The target is the bacterial ribonuclease VapC.

Target sequence: MTWLLDGNVLLALQIDSHIHHDRVHRWFGQLKKDRFATCAITQGTLIRMHMRTAVDTSSVAAWTALEQIIQHPKHEWWGNDLSYLEVPHRHLQGSGQVTDAWLAELARRYGGKLATMDSGLSTLHQDVAKLIPL

Starting nanobody, numbered sequentially along the chain: DVQLVESGGGLVQAGGSLRLSCAASGFTFSDYVMYWGRQAPGKGREWVSGIAPDGDLKAYASSVKGRFTISRDNAKNTLYLQMNNLKPEDTALYYCARESTPYGPMRIDYWGQGTQVTVSS

This is the structural model for those sequences.
């Protein structure tokens, strides 16, 4: 199984003081043979949030965090040409759900899952999105 | 104390092969992602390869993919790097590193002193 990690999950792994660091760290340590994936959008979210919320908000620190994730032996790059026109969208209620829907569709196309800490995301996309347990 | 001790470096002609070893002690080796890195003269540290705790998943820098093979023997607490078709640009101090598992995955908390690899043209 390969898990697409949303950008907030990636951030929680990288920042020791993050309120969900231990939660995500325990889950990640339990992956055993499962792999994890990133895509351009989740990598971009990690960089932006690292530059806003980390102890060191420099771009150098943010790109270092990204480089460490990409170099992980369990990491898969999920490159794609998925248009937003191909994303199922009739059930979306607000603009904040657009990226989540795109990530969920990417996971469907790769035959994987989407790991998140957002219960709304996991509820809306129950077939592929899984909430990381507390 | 955590210790990582590299060996197997030396002088080799271009096109040749070397096998590096990293002896690990002071921790449960089989629980950790392990890495090889290198540092060439006058350059910063470069990530080379990584391997999952059970050895079934491996990652390589593009500059070494297809030429280098990372492996581990968890019964012997030893990490390996098989280096084939060596090039002069592979000349560097090679060191192994351990991922920080209880305090944060994807971070390195220990590395060894290194073993010198010199590739002559």
């Amino acid at each position: 199984m390969t898990w697409l990690l949303d950008g907030n999950v990636l951030l929680a792994l990288q920042i020791d003081s993050h309120i969900h660091h231990d939660r995500v760290h325990r889950w990640f340590g339990q992956l055993k043979k499962d792999r994890f994936a990133t895509c351009a959008i989740t990598q971009g979210t990690l960089i932006r949030m690292h530059m806003r919320t980390a102890v060191d908000t420099s771009s150098v620190a943010a790109w270092t965090a990204l480089e460490q994730i990409i170099q992980h032996p369990k990491h898969e790059w999920w490159g794609n040409d998925l248009s937003y026109l191909e994303v199922p969208h009739r059930h979306l209620q607000g603009s904040g759900q657009v990226t989540d829907a795109w990530l969920a569709e990417l996971a469907r196309r790769y035959g994987g899952k989407l790991a998140t800490m957002d219960s709304g995301l996991s509820t809306l996309h129950q077939d592929v999105a899984k909430l990381i347990p507390l | 104390d955590v210790q990582l001790v590299e060996s197997g470096g030396g002088l080799v002609q271009a096109g040749g092969s070397l096998r590096l070893s990293c002896a690990a002690s002071g921790f449960t080796f089989s629980d950790y992602v392990m890495y090889w890195g290198r540092q060439a003269p006058g350059k910063g540290r470069e990530w080379v390869s990584g391997i999952a705790p059970d050895g079934d998943l491996k990652a390589y820098a593009s500059s070494v993919k297809g030429r280098f093979t990372i492996s581990r023997d968890n019964a012997k607490n030893t990490l390996y790097l098989q280096m084939n078709n060596l090039k002069p640009e592979d000349t560097a101090l090679y060191y192994c590193a351990r991922e920080s598992t209880p305090y944060g995955p994807m971070r390195i908390d220990y590395w060894g002193q290194g073993t010198q690899v010199t590739v002559s043209s």

Every structure and binding outcome here was computed, not measured in an experiment.

The first round tried R107N in the binder's CDR3, where the arginine formed a salt bridge with target D16, lay against Q14 and hydrogen-bonded to its backbone. Binding was expected to stay level with the starting design. The asparagine only grazed target H25, and binder G104 lost its backbone hydrogen bond to that histidine. A new contact between binder Y103 and target K32 may have offset the losses.

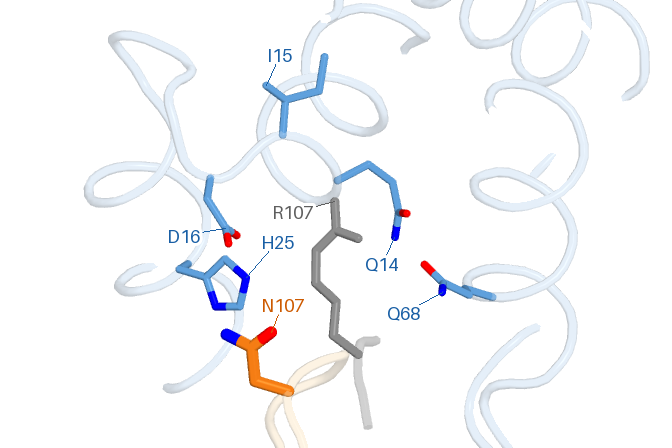
R107N near target Q14, D16 and H25, with the old side chain gray, the new one orange and target residues blue. Each close-up shows one of several predicted models, with close polar atoms joined by dashes; some don't hold up in repeat predictions, and the text doesn't count them.

Next came M106L, at a CDR3 methionine that rested against target Q68, I69 and H72. The modeled complex suggested no real change in binding, so methionine stayed. Leucine kept only the Q68 contact, while binder P102 picked up target R26, perhaps in compensation.

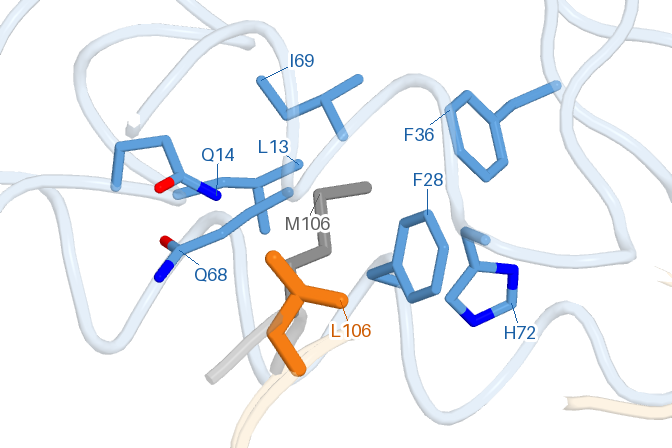
M106L among target F28, Q68, I69 and H72.

Round three was E99R, reversing the charge of a CDR3 glutamate that hydrogen-bonded to target H72. Predicted affinity was lowered, and the mutation was dropped. The binder could not be placed reliably, so there were no contacts to explain why.

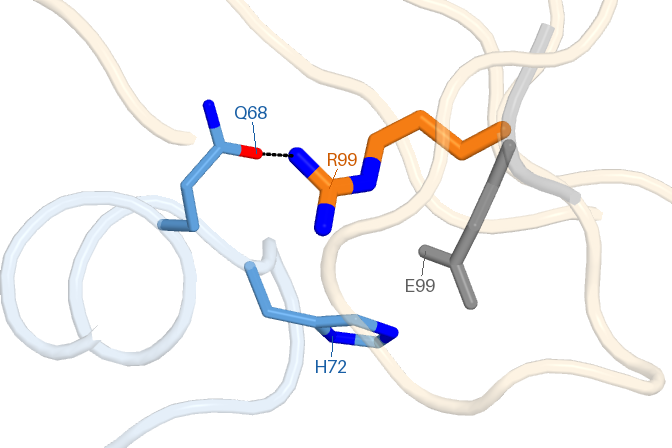
E99R beside target Q68 and H72.

R107H again replaced the arginine that held target Q14 and D16. The change seemed to do nothing to predicted binding and was not kept. Histidine merely brushed target L13, Q14 and D16. Elsewhere, binder T101 took over from G104 in hydrogen-bonding to target H25, and binder D54 formed a salt bridge with target K33, which may have evened things out.

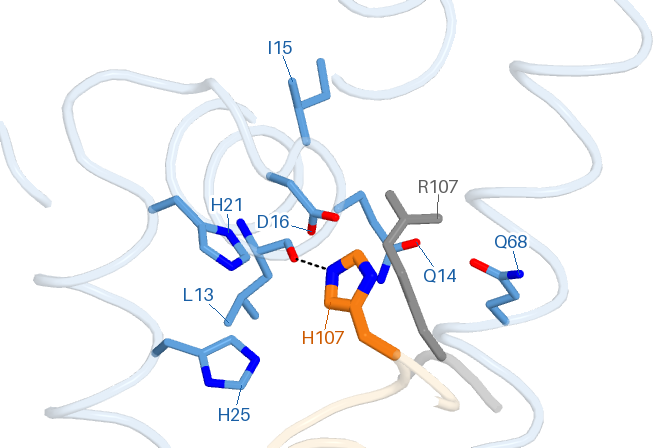
R107H with target L13, Q14, D16 and H25.

A59L enlarged a CDR2 alanine that sat against target P73. Modeled affinity slipped, so alanine stayed. No trustworthy pose emerged, which left crowding by the larger leucine as only a guess.

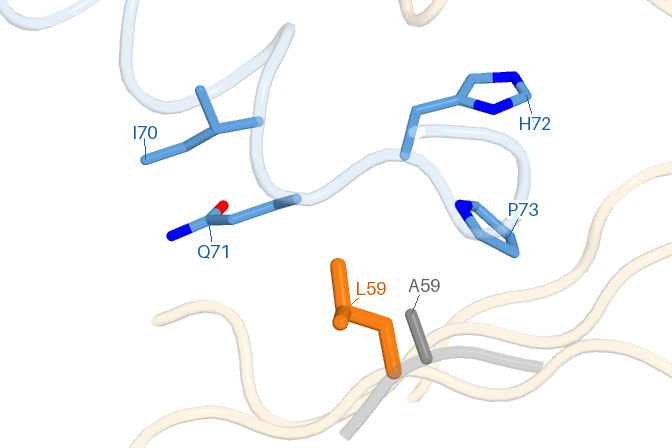
A59L next to target Q71, H72 and P73.

Round six made Y103K, at a CDR3 tyrosine in faint contact with target H21 and H25. Binding was expected to match the best design so far, still the starting one. The lysine made a backbone hydrogen bond to target H25, which suggested that the side chain mattered little here.

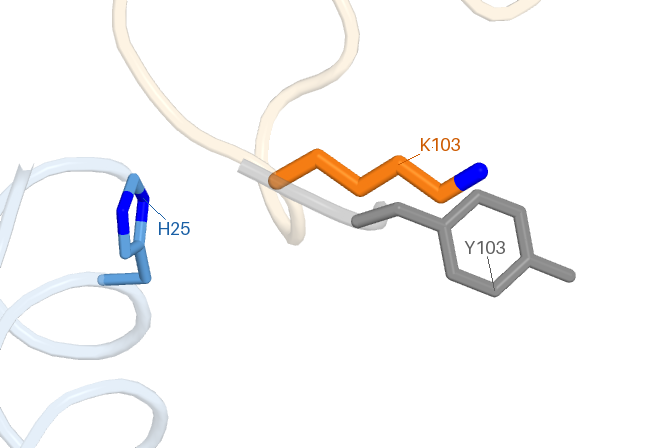
Y103K beside target H25.

R107L put a hydrophobic residue in place of the arginine paired with target D16 and Q14. The model suggested essentially unchanged binding, and arginine was retained. Leucine skimmed target H21 and H25, binder G104 lost its bond to H25, and binder D54 again paired with target K33. With three unlike replacements tolerated, the arginine's contacts looked exchangeable for others.

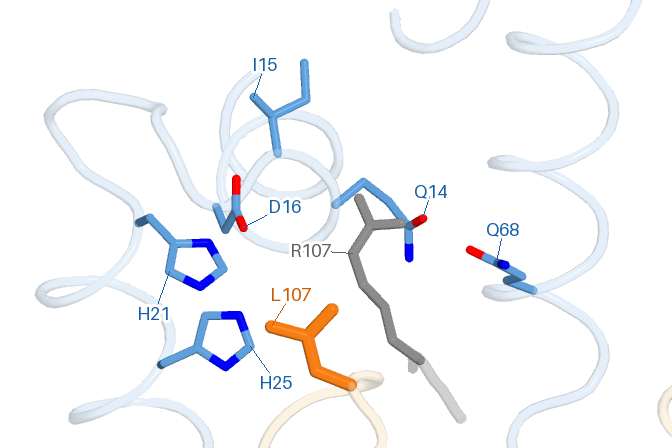
R107L near target Q14, D16, H21 and H25.

Then came L57A, trimming a CDR2 leucine that lay across target R35, P73 and K74. Predicted affinity was raised, and this became the best design so far. Alanine kept P73 and K74, while binder D54 and D56 formed salt bridges with target K33 and K74, respectively. Binder Y103 also met target G29, though G104 lost its bond to target H25. The smaller side chain probably let the loop's aspartates approach the lysines.

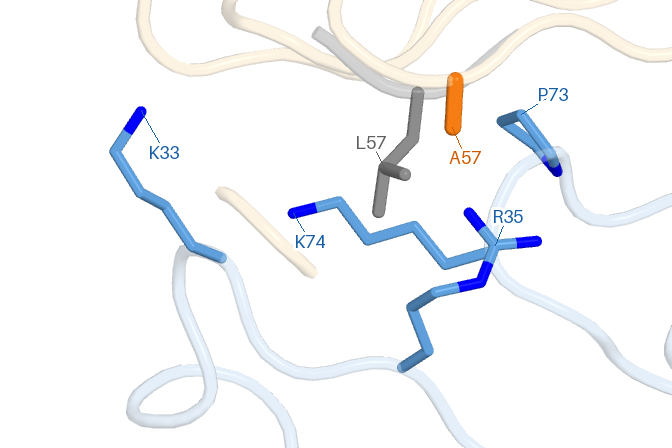
L57A with target K33, R35, P73 and K74.

On that background, M106I changed a methionine that now touched target F28, F36, Q68, I69 and H72. It seemed to help predicted binding and was carried forward. Isoleucine held all of those but F36 and added a backbone hydrogen bond to target Q14. Binder P105 traded target H25 for Q14, and binder Y103 left target K32. A stiffer, beta-branched residue may have steadied the loop while still filling this largely hydrophobic patch, something the earlier leucine had not done.

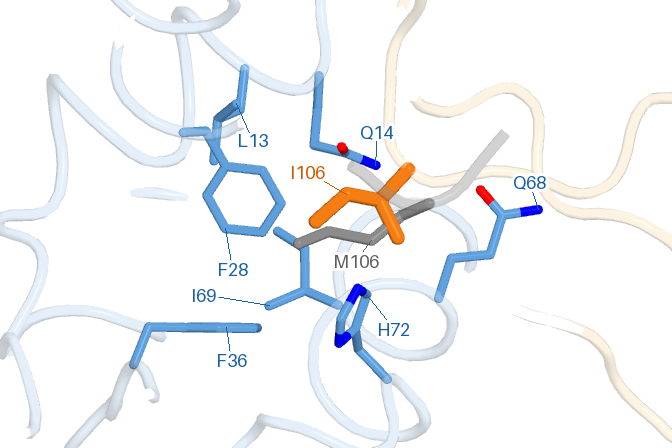
M106I among target Q14, F28, F36, Q68, I69 and H72.

Round ten tested K58T, at a CDR2 lysine that hardly reached target P73. Computed affinity slipped, and lysine stayed. Threonine was just as marginal, and the only new contact was binder T101 against target H25, so the contacts did not explain the drop.

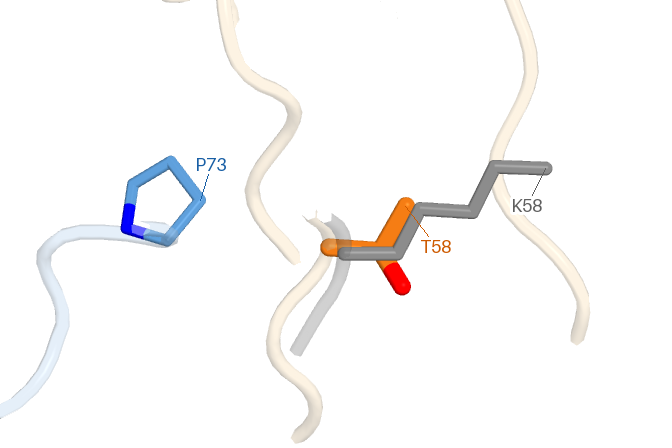
K58T beside target P73.

I106Q placed a polar amide where the binder's isoleucine nestled against target F28, Q68, I69 and H72 and made a backbone hydrogen bond to Q14. Binding was expected to decrease relative to the best design so far, which remained L57A+M106I. The pose shifted and glutamine lay only against target Q14, which binder P105 let go, while binder T101 met target H25. Glutamine was probably too polar for the patch isoleucine had filled.

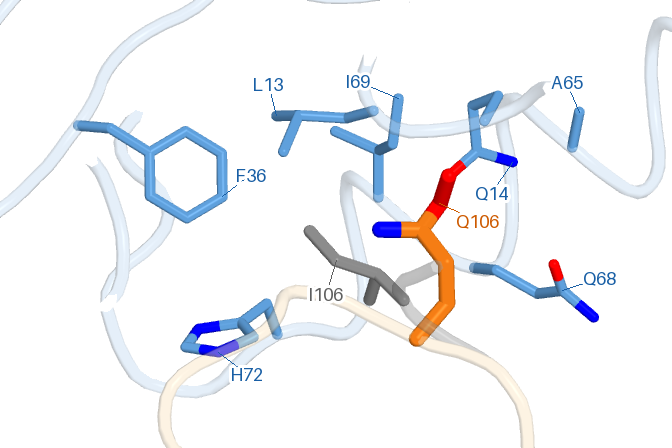
I106Q with target Q14, Q68, I69 and H72.

V33A shortened a CDR1 valine that pressed on target H72 and P73. The modeled complex suggested much looser binding, and the mutation was discarded. Alanine made no lasting contact with the target, and binder P105 lost target Q14. Binder T101 and Y103 found target H25 and K32, but that apparently could not replace the close fit of valine's two methyl groups.

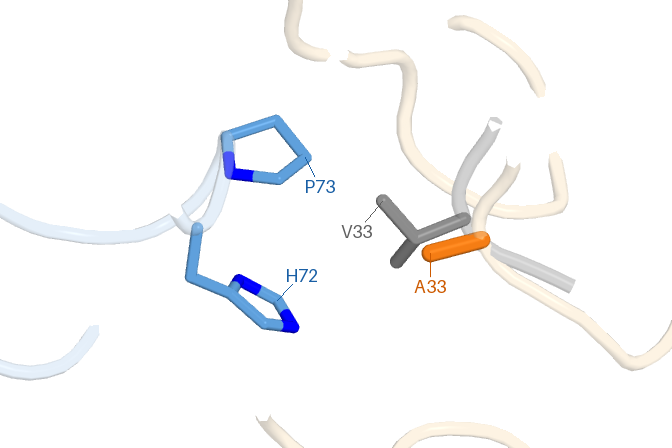
V33A next to target H72 and P73.

Round thirteen was P105H, at a CDR3 proline resting on target Q14 and D16. Predicted affinity was lowered, so proline stayed. The histidine and binder T101 both engaged target H25, while target K74 lost its contact with binder A52 and its salt bridge with binder D56. Proline's rigid ring may have held CDR3 in a shape that also let CDR2 sit well.

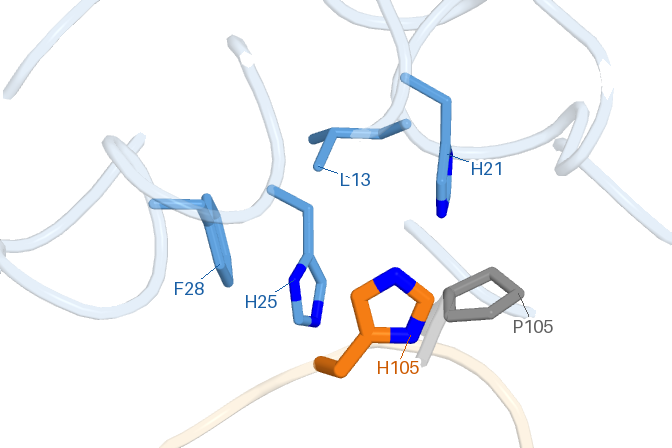
P105H near target L13, H21, H25 and F28, with the old binder laid onto the new pose.

I106D introduced a negative charge at the isoleucine that contacted target Q14, F28, Q68, I69 and H72. The change seemed to hurt predicted binding badly and was rejected. The binder shifted, and the aspartate hydrogen-bonded to target H21 instead. Despite some new packing against target K32 and K74, binder D54 and D56 lost their salt bridges. Burying a charge among hydrophobic residues is costly, which likely made this worse than glutamine.

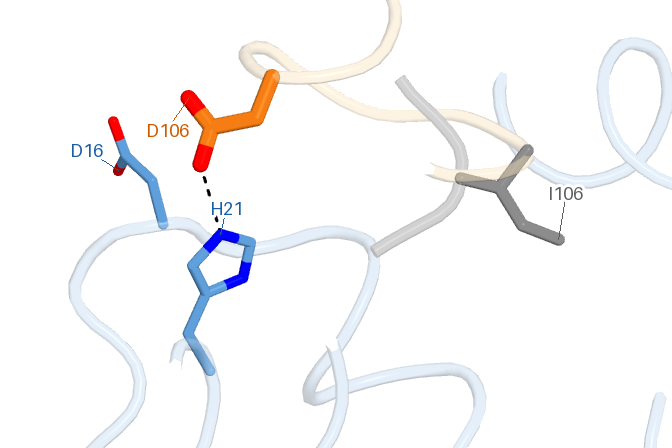
I106D near target D16 and H21, with the old binder laid onto the new pose.

E99L removed the charge from the CDR3 glutamate, which by now only grazed target H72. Modeled affinity climbed, and the mutation joined L57A+M106I. Leucine itself touched H72 no more firmly, but binder Y35 gained packing against target Q71 and a hydrogen bond to the H72 backbone. The benefit was probably indirect, with an uncharged neighbor letting Y35 settle, and a preference for no charge would also fit the earlier arginine result.

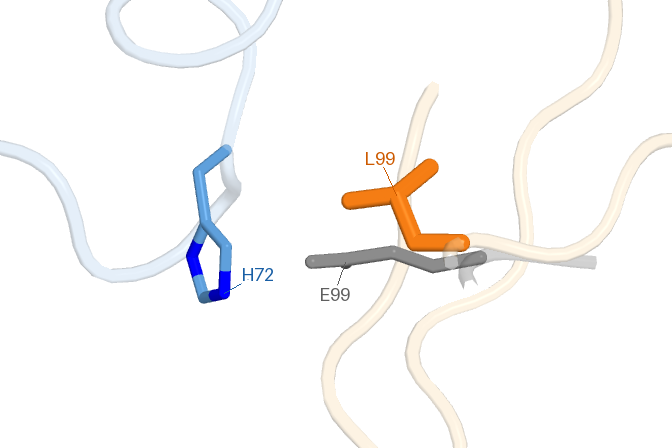
E99L beside target H72.

G104Y added an aromatic ring to a CDR3 glycine that lightly touched target H21 and H25. Binding was expected to decrease against the best design so far, so glycine stayed. Tyrosine settled onto both histidines and binder P105 reached target F28, but binder T101 lost F28 and Y35 lost both of its recent gains. The added bulk may have unseated more useful contacts than it made.

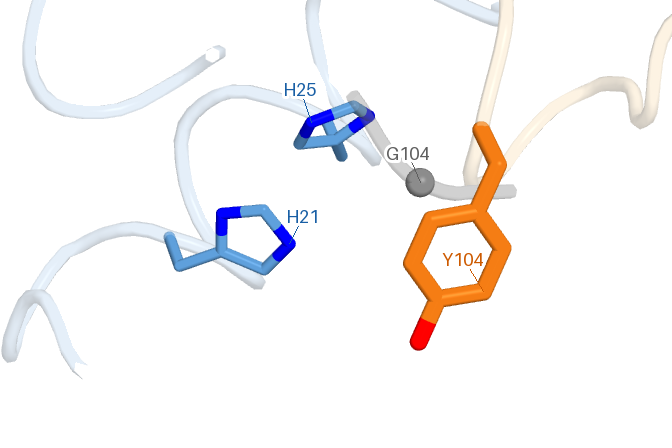
G104Y with target H21 and H25.

Round seventeen retried K58T with E99L in place, the binder's lysine still only skimming target P73. This time the model suggested about the same binding, and the mutation was not adopted. Threonine again scarcely met P73, and nothing in the contacts explained the difference from round ten.

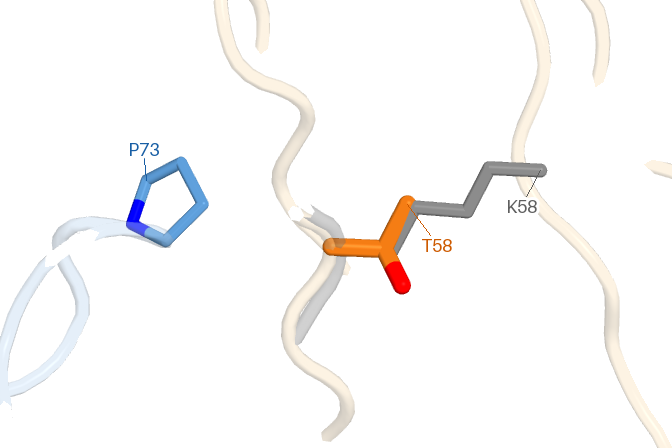
K58T next to target P73.

The best design overall was L57A+E99L+M106I. It was predicted to bind far better than the start, with moderate confidence in the modeled interface.

Final sequence: DVQLVESGGGLVQAGGSLRLSCAASGFTFSDYVMYWGRQAPGKGREWVSGIAPDGDAKAYASSVKGRFTISRDNAKNTLYLQMNNLKPEDTALYYCARLSTPYGPIRIDYWGQGTQVTVSS

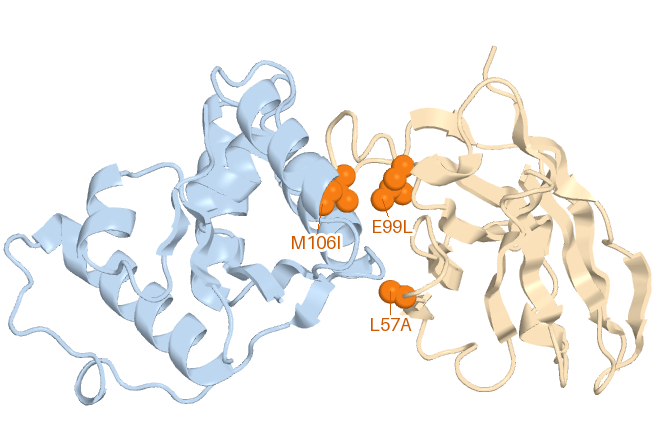
The whole final complex, with the target pale blue, the binder pale orange and the side chains of L57A+E99L+M106I as orange spheres.

For this target, the predictions favor a hydrophobic anchor at binder position 106, best of all isoleucine, against target L13, F28, I69 and H72. They also favor a close fit around target Q71 to K74: valine at binder position 33, alanines at 57 and 59, and the aromatic Y35 and W47 on Q71, though those two were never varied. Leucine is preferred to a charged residue at binder 99, and the acidic D54 and D56, also unvaried, pair with target K33 and K74. In CDR3 the predictions favor keeping G104 and P105, while 103 and 107 tolerated the replacements tried. The main things to avoid are shrinking V33 and putting a polar or, worse, acidic residue at 106, followed by adding bulk at 59 or 104.